# Mutating a minibinder against flavin reductase (NADH)

The target is flavin reductase (NADH) from Pseudomonadota.

Target sequence: MGMSDSVAFKTAMRRVPAPVTVISAAHRGERRGLTATAVCSVSAEPPQLLVCVNKRVRAHDAIGLAGYFGVNYLSHGQADVAHAFSSPSGAPGARFETGDWTEGETGAPLLRDALATFECRVVQAVDGGTHTLYIGEIVGMTDRDDLSLLYKSGLFSAA

Starting binder: GVTWEDIQDLLFELLDIMDDPDFNAKQFKIIKEGMQEFFKMMEEGASVEELVETLKEVKKEAKAAAGSDAKKKDYDEQEYKDLKFAIFILIN

Modelled complex:
Amino acid sequence: MGMSDSVAFKTAMRRVPAPVTVISAAHRGERRGLTATAVCSVSAEPPQLLVCVNKRVRAHDAIGLAGYFGVNYLSHGQADVAHAFSSPSGAPGARFETGDWTEGETGAPLLRDALATFECRVVQAVDGGTHTLYIGEIVGMTDRDDLSLLYKSGLFSAA
Amino acid sequence: GVTWEDIQDLLFELLDIMDDPDFNAKQFKIIKEGMQEFFKMMEEGASVEELVETLKEVKKEAKAAAGSDAKKKDYDEQEYKDLKFAIFILIN
């Protein structure tokens, strides 16, 4: 097994607990989103986040074309939202019927009762092969005092 | 050669099968058991090639079970959602 063995990498990553998010966008009135764990902080000045988005999900092109996106960190009680956004197919509008979604200043959908929301302007898109890395500067945010929804090796938990 | 991208393609296909309005309990059993074997094989250090062959067989069996006499949605809804999520996270 080499250092870049993809199976070993994926197996190891499954051991790491991760906060669950929904990444959301809208383009020409069509709302898109996906459940994701590949989100991280980039900087505080300016405040920036990075999201890693599979090129095959519909939200990918919506983010790129809109130039804005939401990052919605889920609270422990929002596993139903996580499930709703865990499908590559299906009618885009139907998944937004789960959760209480509002519209940010950019038009990006934002989840009202999320643990935290970050409304982001895309400042860089980096080609990662099967994924695009979108770096976004924060233009709006909310947070609340609640427990986070985490995922590890097939199991949700709260912290 | 065979890469993790081939695994992703097959996982997308399994999600498409699960999202079909006519998805049935026999298909669910096949995919559930196939994914249990898939994760076990990952833990045991299986190669990408071995994993791809496993998923190809799961897909073949699940497609062959389409239109069976098994009732649509006759499976545990929570297990269905959890399985879909587990597959989706592997892709993303």

All structures and effects described here come from computational prediction, not from measurement.

## A86E and F88L

Together, A86E and F88L in binder helix 4 are predicted to leave binding about the same. E86 forms a salt bridge with target R14, which alanine could not do. L88 keeps the phenylalanine's contacts with target L34, T35, S86 and P88 but loses V57 and S87. A smaller hydrophobic residue seems tolerable here, although gains and losses may cancel. The starting design remains the incumbent, the best design so far.

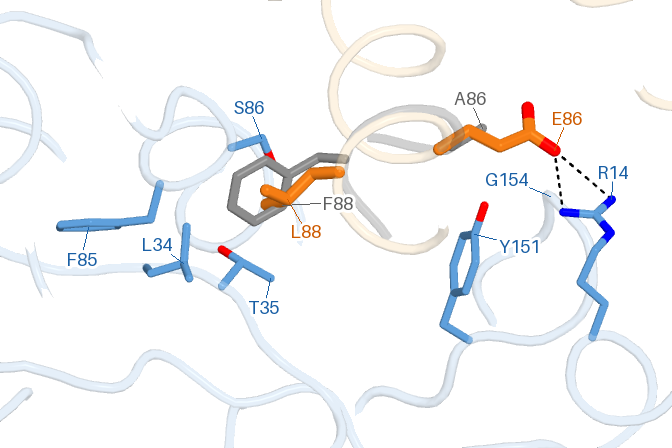
F88L and A86E near target R14, L34, T35 and S86, with old side chains in gray, new ones in orange and target residues in blue. In every panel, a dashed line is a polar contact in that particular model; only those that persist from model to model count as bonds in the text.

## F12I, E43Y and F88D

The mutant carrying F12I (helix 1), E43Y (helix 2) and F88D (helix 4) is predicted to weaken binding. F12 lay against target N54, R56 and P88, whereas I12 only grazes R56. Y43 gains hydrogen bonds to target R14 and S153 but gives up the salt bridge to R15. D88 retains only target S86, plausibly because a short, charged side chain suits this partly nonpolar patch poorly.

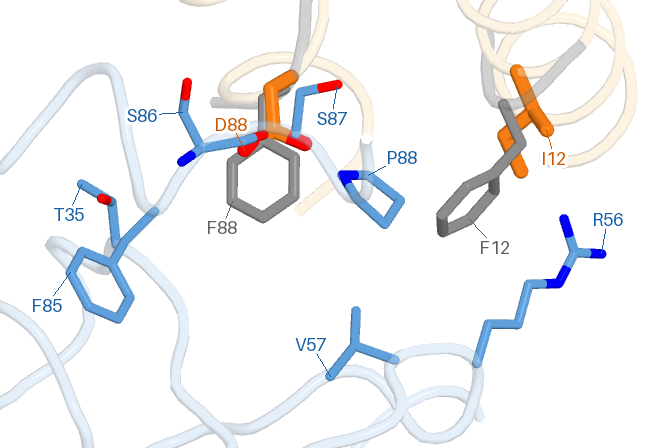
F88D and F12I beside target T35, R56, V57, S86 and P88.

## L15M, D16E and Q78M

No appreciable change in affinity is expected from L15M and D16E in helix 1 with Q78M in helix 4. The flexible M15 adds target S87 to the leucine's contact with P88. D16 only brushed target P88, and E16 finds no lasting partner. Position 78 stays marginal to target H83. These look like peripheral changes, and none is kept.

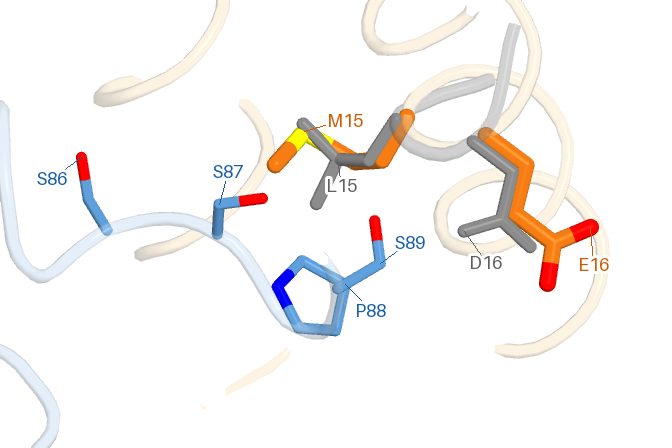
L15M and D16E by target S86, S87, P88 and S89.

## F39E and F88D

Pairing F39E in helix 2 with F88D is predicted to impair binding severely. E39 replaces aromatic packing against target R14 with a salt bridge. D88 again touches only target S86, and helix 1 loses contacts with target N54 and S87. The new charge pair apparently cannot make up for the packing of the two lost rings.

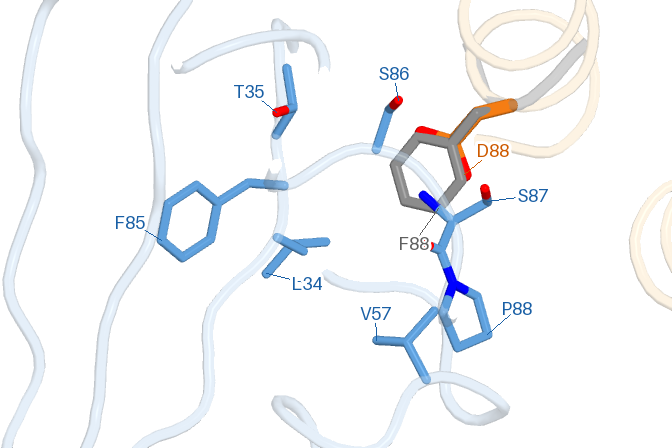
F88D among target L34, T35, V57, S86, S87 and P88.

## W4F and F85K

W4F in helix 1, combined with F85K in helix 4, is expected to reduce affinity. F4 keeps target S6 and K10 but no longer reaches V7. Binder F85 occupied a pocket formed by target T35, A82, H83, S86, Y151 and F156. K85 loses T35, A82 and S86 while hydrogen bonding to the target's G154 backbone. Placing a charge in this aromatic pocket may be costly, though W4F could share the blame.

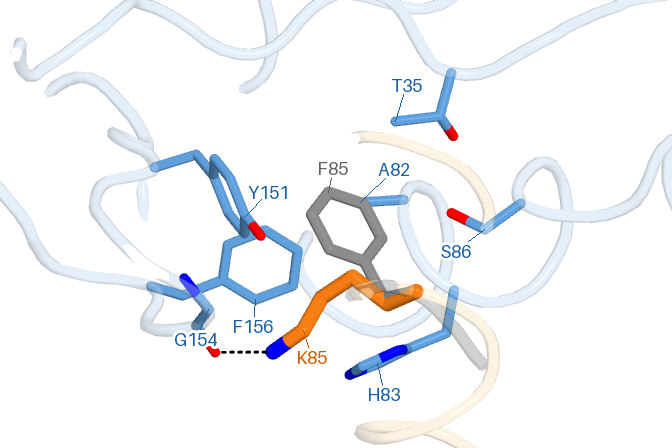
F85K with target T35, H83, Y151, G154 and F156.

## V48I and K81T

Making V48I in helix 3 and K81T in helix 4 is predicted to weaken binding. The larger I48 adds target M3 to the valine's contact with V7, and T81 rests against target H83 as lysine did. Binder F88 loses touch with target V57, but these small shifts do not clearly explain the result.

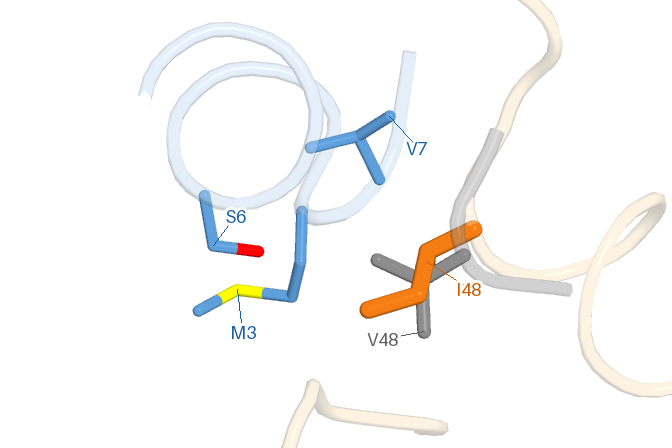
V48I next to target M3, S6 and V7.

## F85W and A86G

With F85W and A86G, both in helix 4, affinity is expected to fall sharply. W85 keeps most of the pocket contacts but loses target A82, and binder F88 comes away from target T35. G86, like alanine, only skims target Y151. Tryptophan may be too bulky, or glycine may loosen the helix; this mutant cannot separate the two.

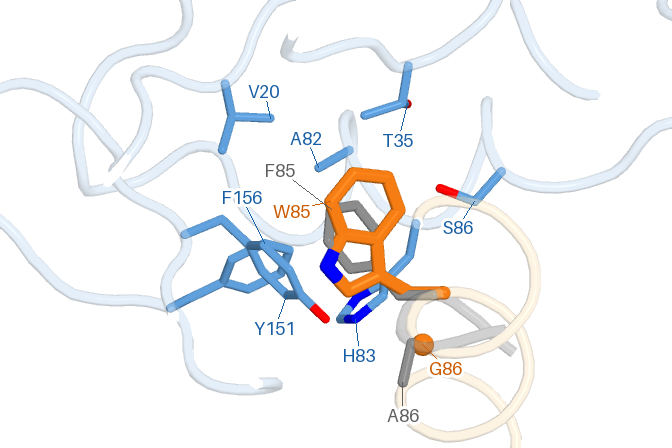
F85W and A86G near target T35, A82, H83, Y151 and F156.

## V48E and I91L

Predicted binding is essentially unchanged by V48E in helix 3 plus I91L in helix 4. E48 keeps contact with target V7 and adds S4. I91 made only glancing contact with target N54 and H131, while L91 hydrogen bonds to both through its backbone. The side chain's effect is thus probably indirect, through the position of the helix end. The incumbent stands.

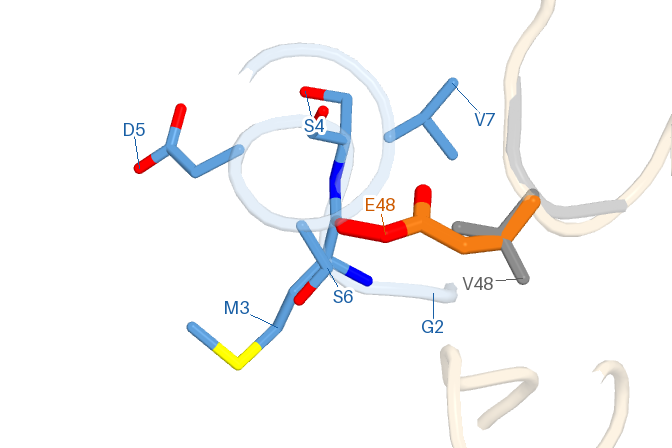
V48E alongside target M3, S4, S6 and V7.

## L15G, D19E and D82E

The combination of L15G and D19E in helix 1 with D82E in helix 4 is predicted to have little effect on binding. G15 gives up most of the packing against target P88, and E82 loses the hydrogen bond to target H83. The longer E19 preserves hydrogen bonds to target S87 and S89 and adds one to the S89 backbone. Either this offsets the losses or they matter little, and nothing is carried forward.

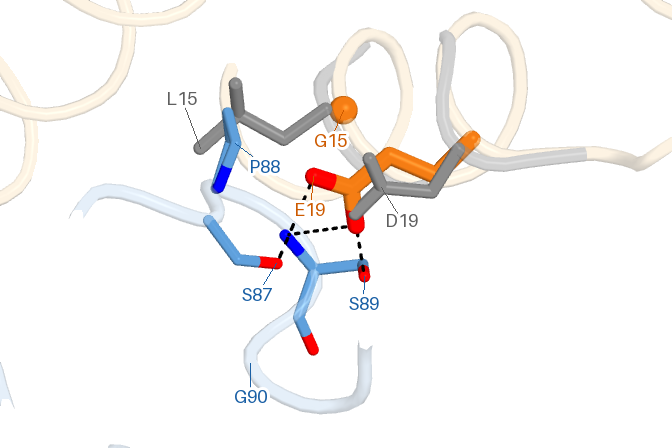
D19E and L15G beside target S87, P88 and S89.

## W4Q, F12L and F85I

Replacing three aromatic residues through W4Q, F12L and F85I is predicted to impair binding. Q4 hydrogen bonds to target S6 and touches M3, but loses V7 and K10. L12 no longer reaches target N54. I85 loses target T35 and Y151, perhaps because branching close to the backbone gives it an awkward shape for the pocket.

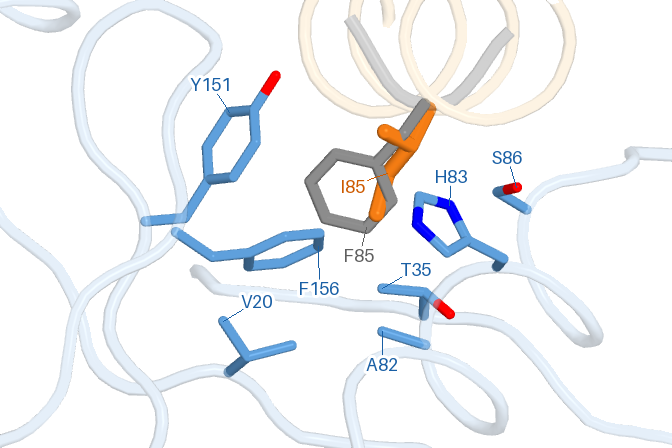
F85I among target T35, A82, H83, S86, Y151 and F156.

## F85L and N92Q

F85L, together with N92Q in the binder's C-terminal tail, is predicted to improve binding. L85 keeps every pocket contact except target A82, including T35 and Y151, which isoleucine missed. N92 made only faint contacts, whereas the longer Q92 lies against target L34 and hydrogen bonds to the N54 backbone. Better pocket fit and longer polar reach are both plausible causes. This mutant becomes the incumbent.

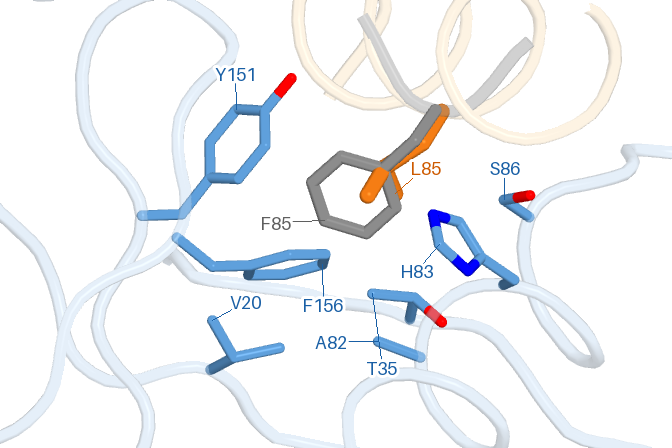
F85L with target T35, A82, H83, S86, Y151 and F156.

## M42Q, E43M and L90F

M42Q and E43M in helix 2, with L90F in helix 4, are expected to reduce affinity greatly. M42 spanned target V7, K10 and T11; the polar Q42 engages only T11. M43 also touches target T11 but cannot form the salt bridge to R15. F90 keeps a backbone hydrogen bond to target K10 and adds packing against K10 and R14. The helix 2 losses seem the likeliest explanation.

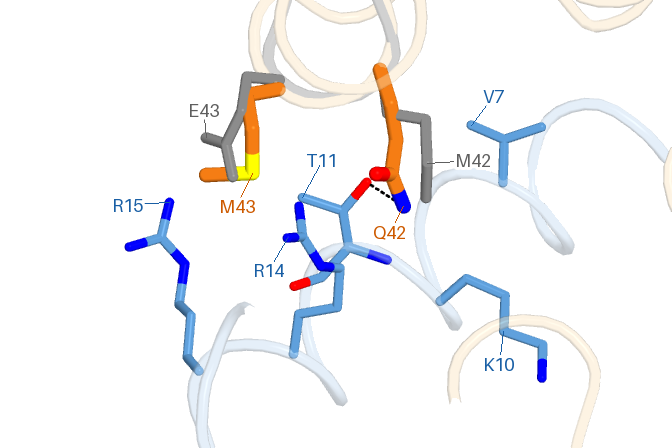
M42Q and E43M facing target V7, K10, T11, R14 and R15.

## E49L, F88L and I91L

Adding E49L in helix 3 and F88L and I91L in helix 4 is predicted to strengthen binding. Position 49 has no persistent target contact before or after. L88 covers less than phenylalanine did, keeping target L34, T35 and S86. L91 again makes backbone hydrogen bonds to target N54 and H131, and binder Q92 gains hydrogen bonds to target K10 and T37.

The C-terminal end may now sit more snugly. Yet F88L and I91L each appeared earlier in mutants with no predicted gain, so context may matter. All three mutations pass into the new incumbent.

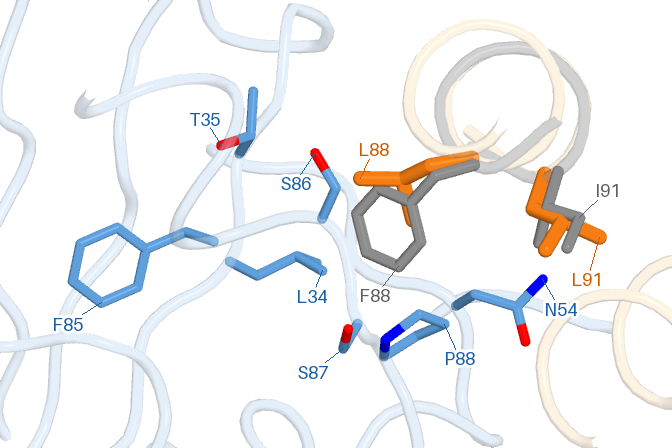
F88L and I91L near target L34, T35, N54 and S86.

## V48E and L90F

On this background, V48E and L90F are expected to reduce affinity. E48 hydrogen bonds to target S4 but leaves the hydrophobic V7, a contact it kept in the earlier, neutral mutant. F90 again adds packing against target K10 and R14. Losing V7 may be the cost, although both mutants containing F90 have fared poorly.

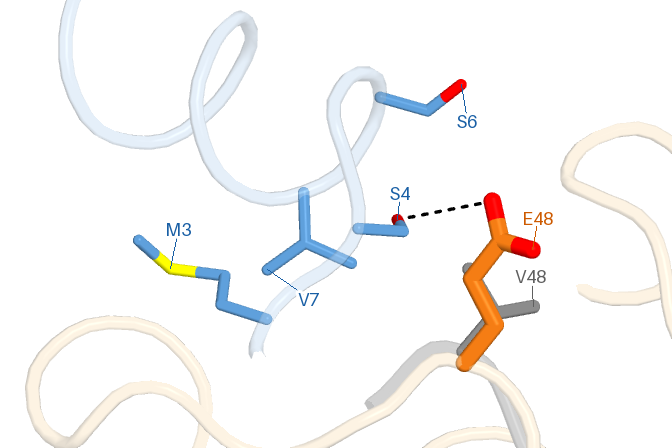
V48E by target M3, S4, S6 and V7.

## E43M and L85F

A large loss of binding is predicted when E43M accompanies the reversion L85F. M43 once more trades the salt bridge with target R15 for contact with T11. F85 regains target A82 but loses H83. Since phenylalanine served adequately in the starting design, suspicion falls on the missing salt bridge, though the ring may also fit less well in the altered helix 4.

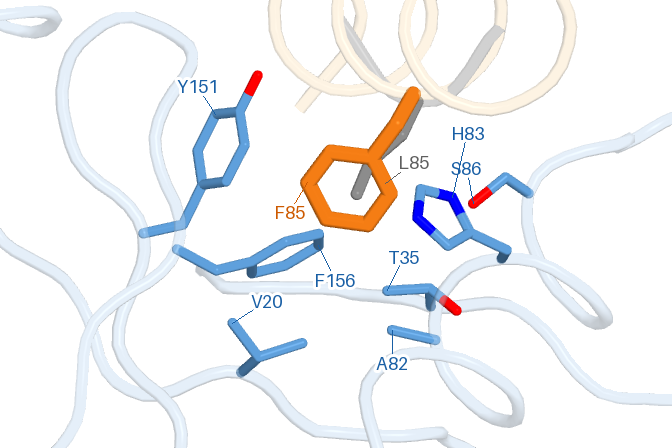
L85F among target T35, A82, H83, Y151 and F156.

## M42N and L91K

M42N with L91K is predicted to weaken binding drastically. The complex has no reliable predicted arrangement, so new contacts cannot be described. In the incumbent, M42 rests on target V7, K10 and T11, and the L91 backbone bonds to target N54 and H131. A short polar residue at 42 or a charge at 91 could disturb these attachments.

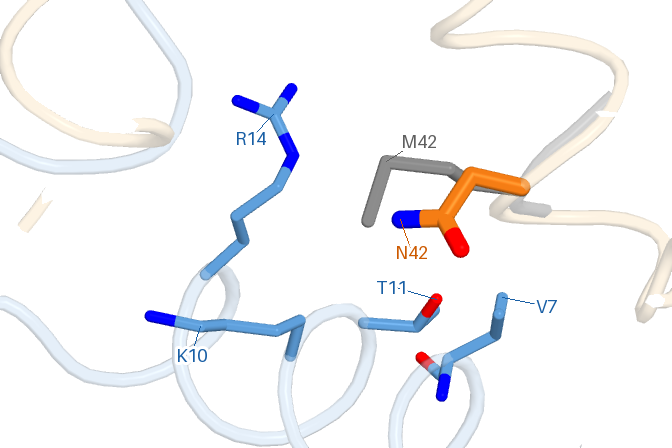
M42N, laid onto the incumbent's pose, near target V7, K10, T11 and R14.

## Q8M and I89A

Q8M in helix 1 and I89A in helix 4 are expected to leave affinity much as it was. M8 exchanges a hydrogen bond to target N54 for packing against T130. A89 still touches target Y151 despite its small size. Both positions appear tolerant, and the incumbent is retained.

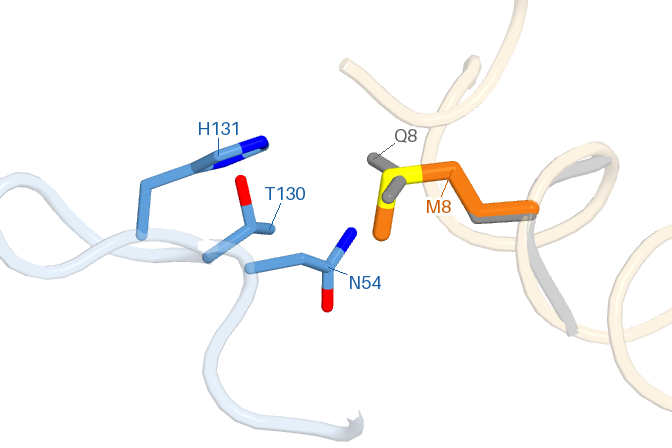
Q8M beside target N54, T130 and H131.

## W4D, E5S and D19L

Changing helix 1 with W4D, E5S and D19L is predicted to impair binding. D4 forms a salt bridge with target K10 but loses V7. The short S5 no longer reaches target T130, and L19 touches target S87 without the aspartate's hydrogen bond. As with F39E, a salt bridge replaces aromatic packing in a mutant that fares worse, though the other mutations may contribute.

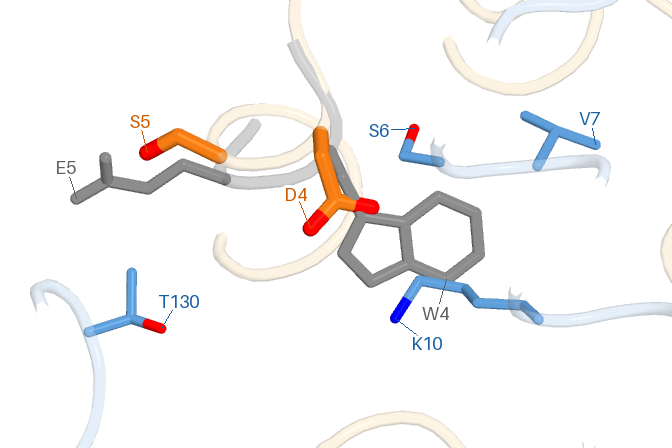
W4D and E5S with target S6, V7, K10 and T130.

## The resulting design

The best design carries E49L, F85L, F88L, I91L and N92Q. Its interface is confidently modelled, and it is predicted to bind more strongly than the starting design.

Final binder: GVTWEDIQDLLFELLDIMDDPDFNAKQFKIIKEGMQEFFKMMEEGASVLELVETLKEVKKEAKAAAGSDAKKKDYDEQEYKDLKLAILILLQ

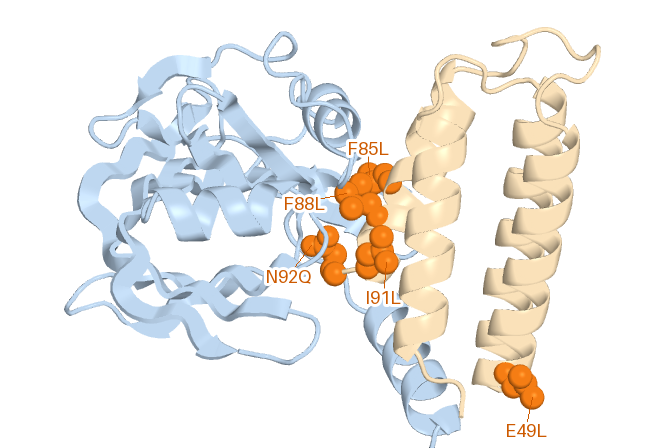
The whole final complex, with the target in pale blue, the binder in pale orange and side chains that differ from the start as orange spheres.

## What the predictions favor

Because mutations came in groups, preferences at single positions are inferences. In binder helix 4, the predictions favor medium-sized hydrophobic side chains: leucine at 85 against target T35, H83, Y151 and F156, and leucine at 88 against target L34 and T35. Phenylalanine is workable at both. Lysine, isoleucine and tryptophan at 85, and aspartate at 88, appear only in poorer designs. At the C-terminus, the favored pair is L91, with its backbone bonded to target N54 and H131, and Q92, with polar reach toward the target backbone.

Along the target's N-terminal helix, the predictions favor keeping binder W4, M42 and V48 against V7, F39 against R14, and an acidic residue at 43 paired with R15. Binder F12 is best left aromatic beside target R56 and P88. Binder positions 8, 15 and 89 appear more forgiving. Avoid short or polar residues at 42, loss of the charge at 43, phenylalanine at 90, and exchanging an aromatic contact for a salt bridge.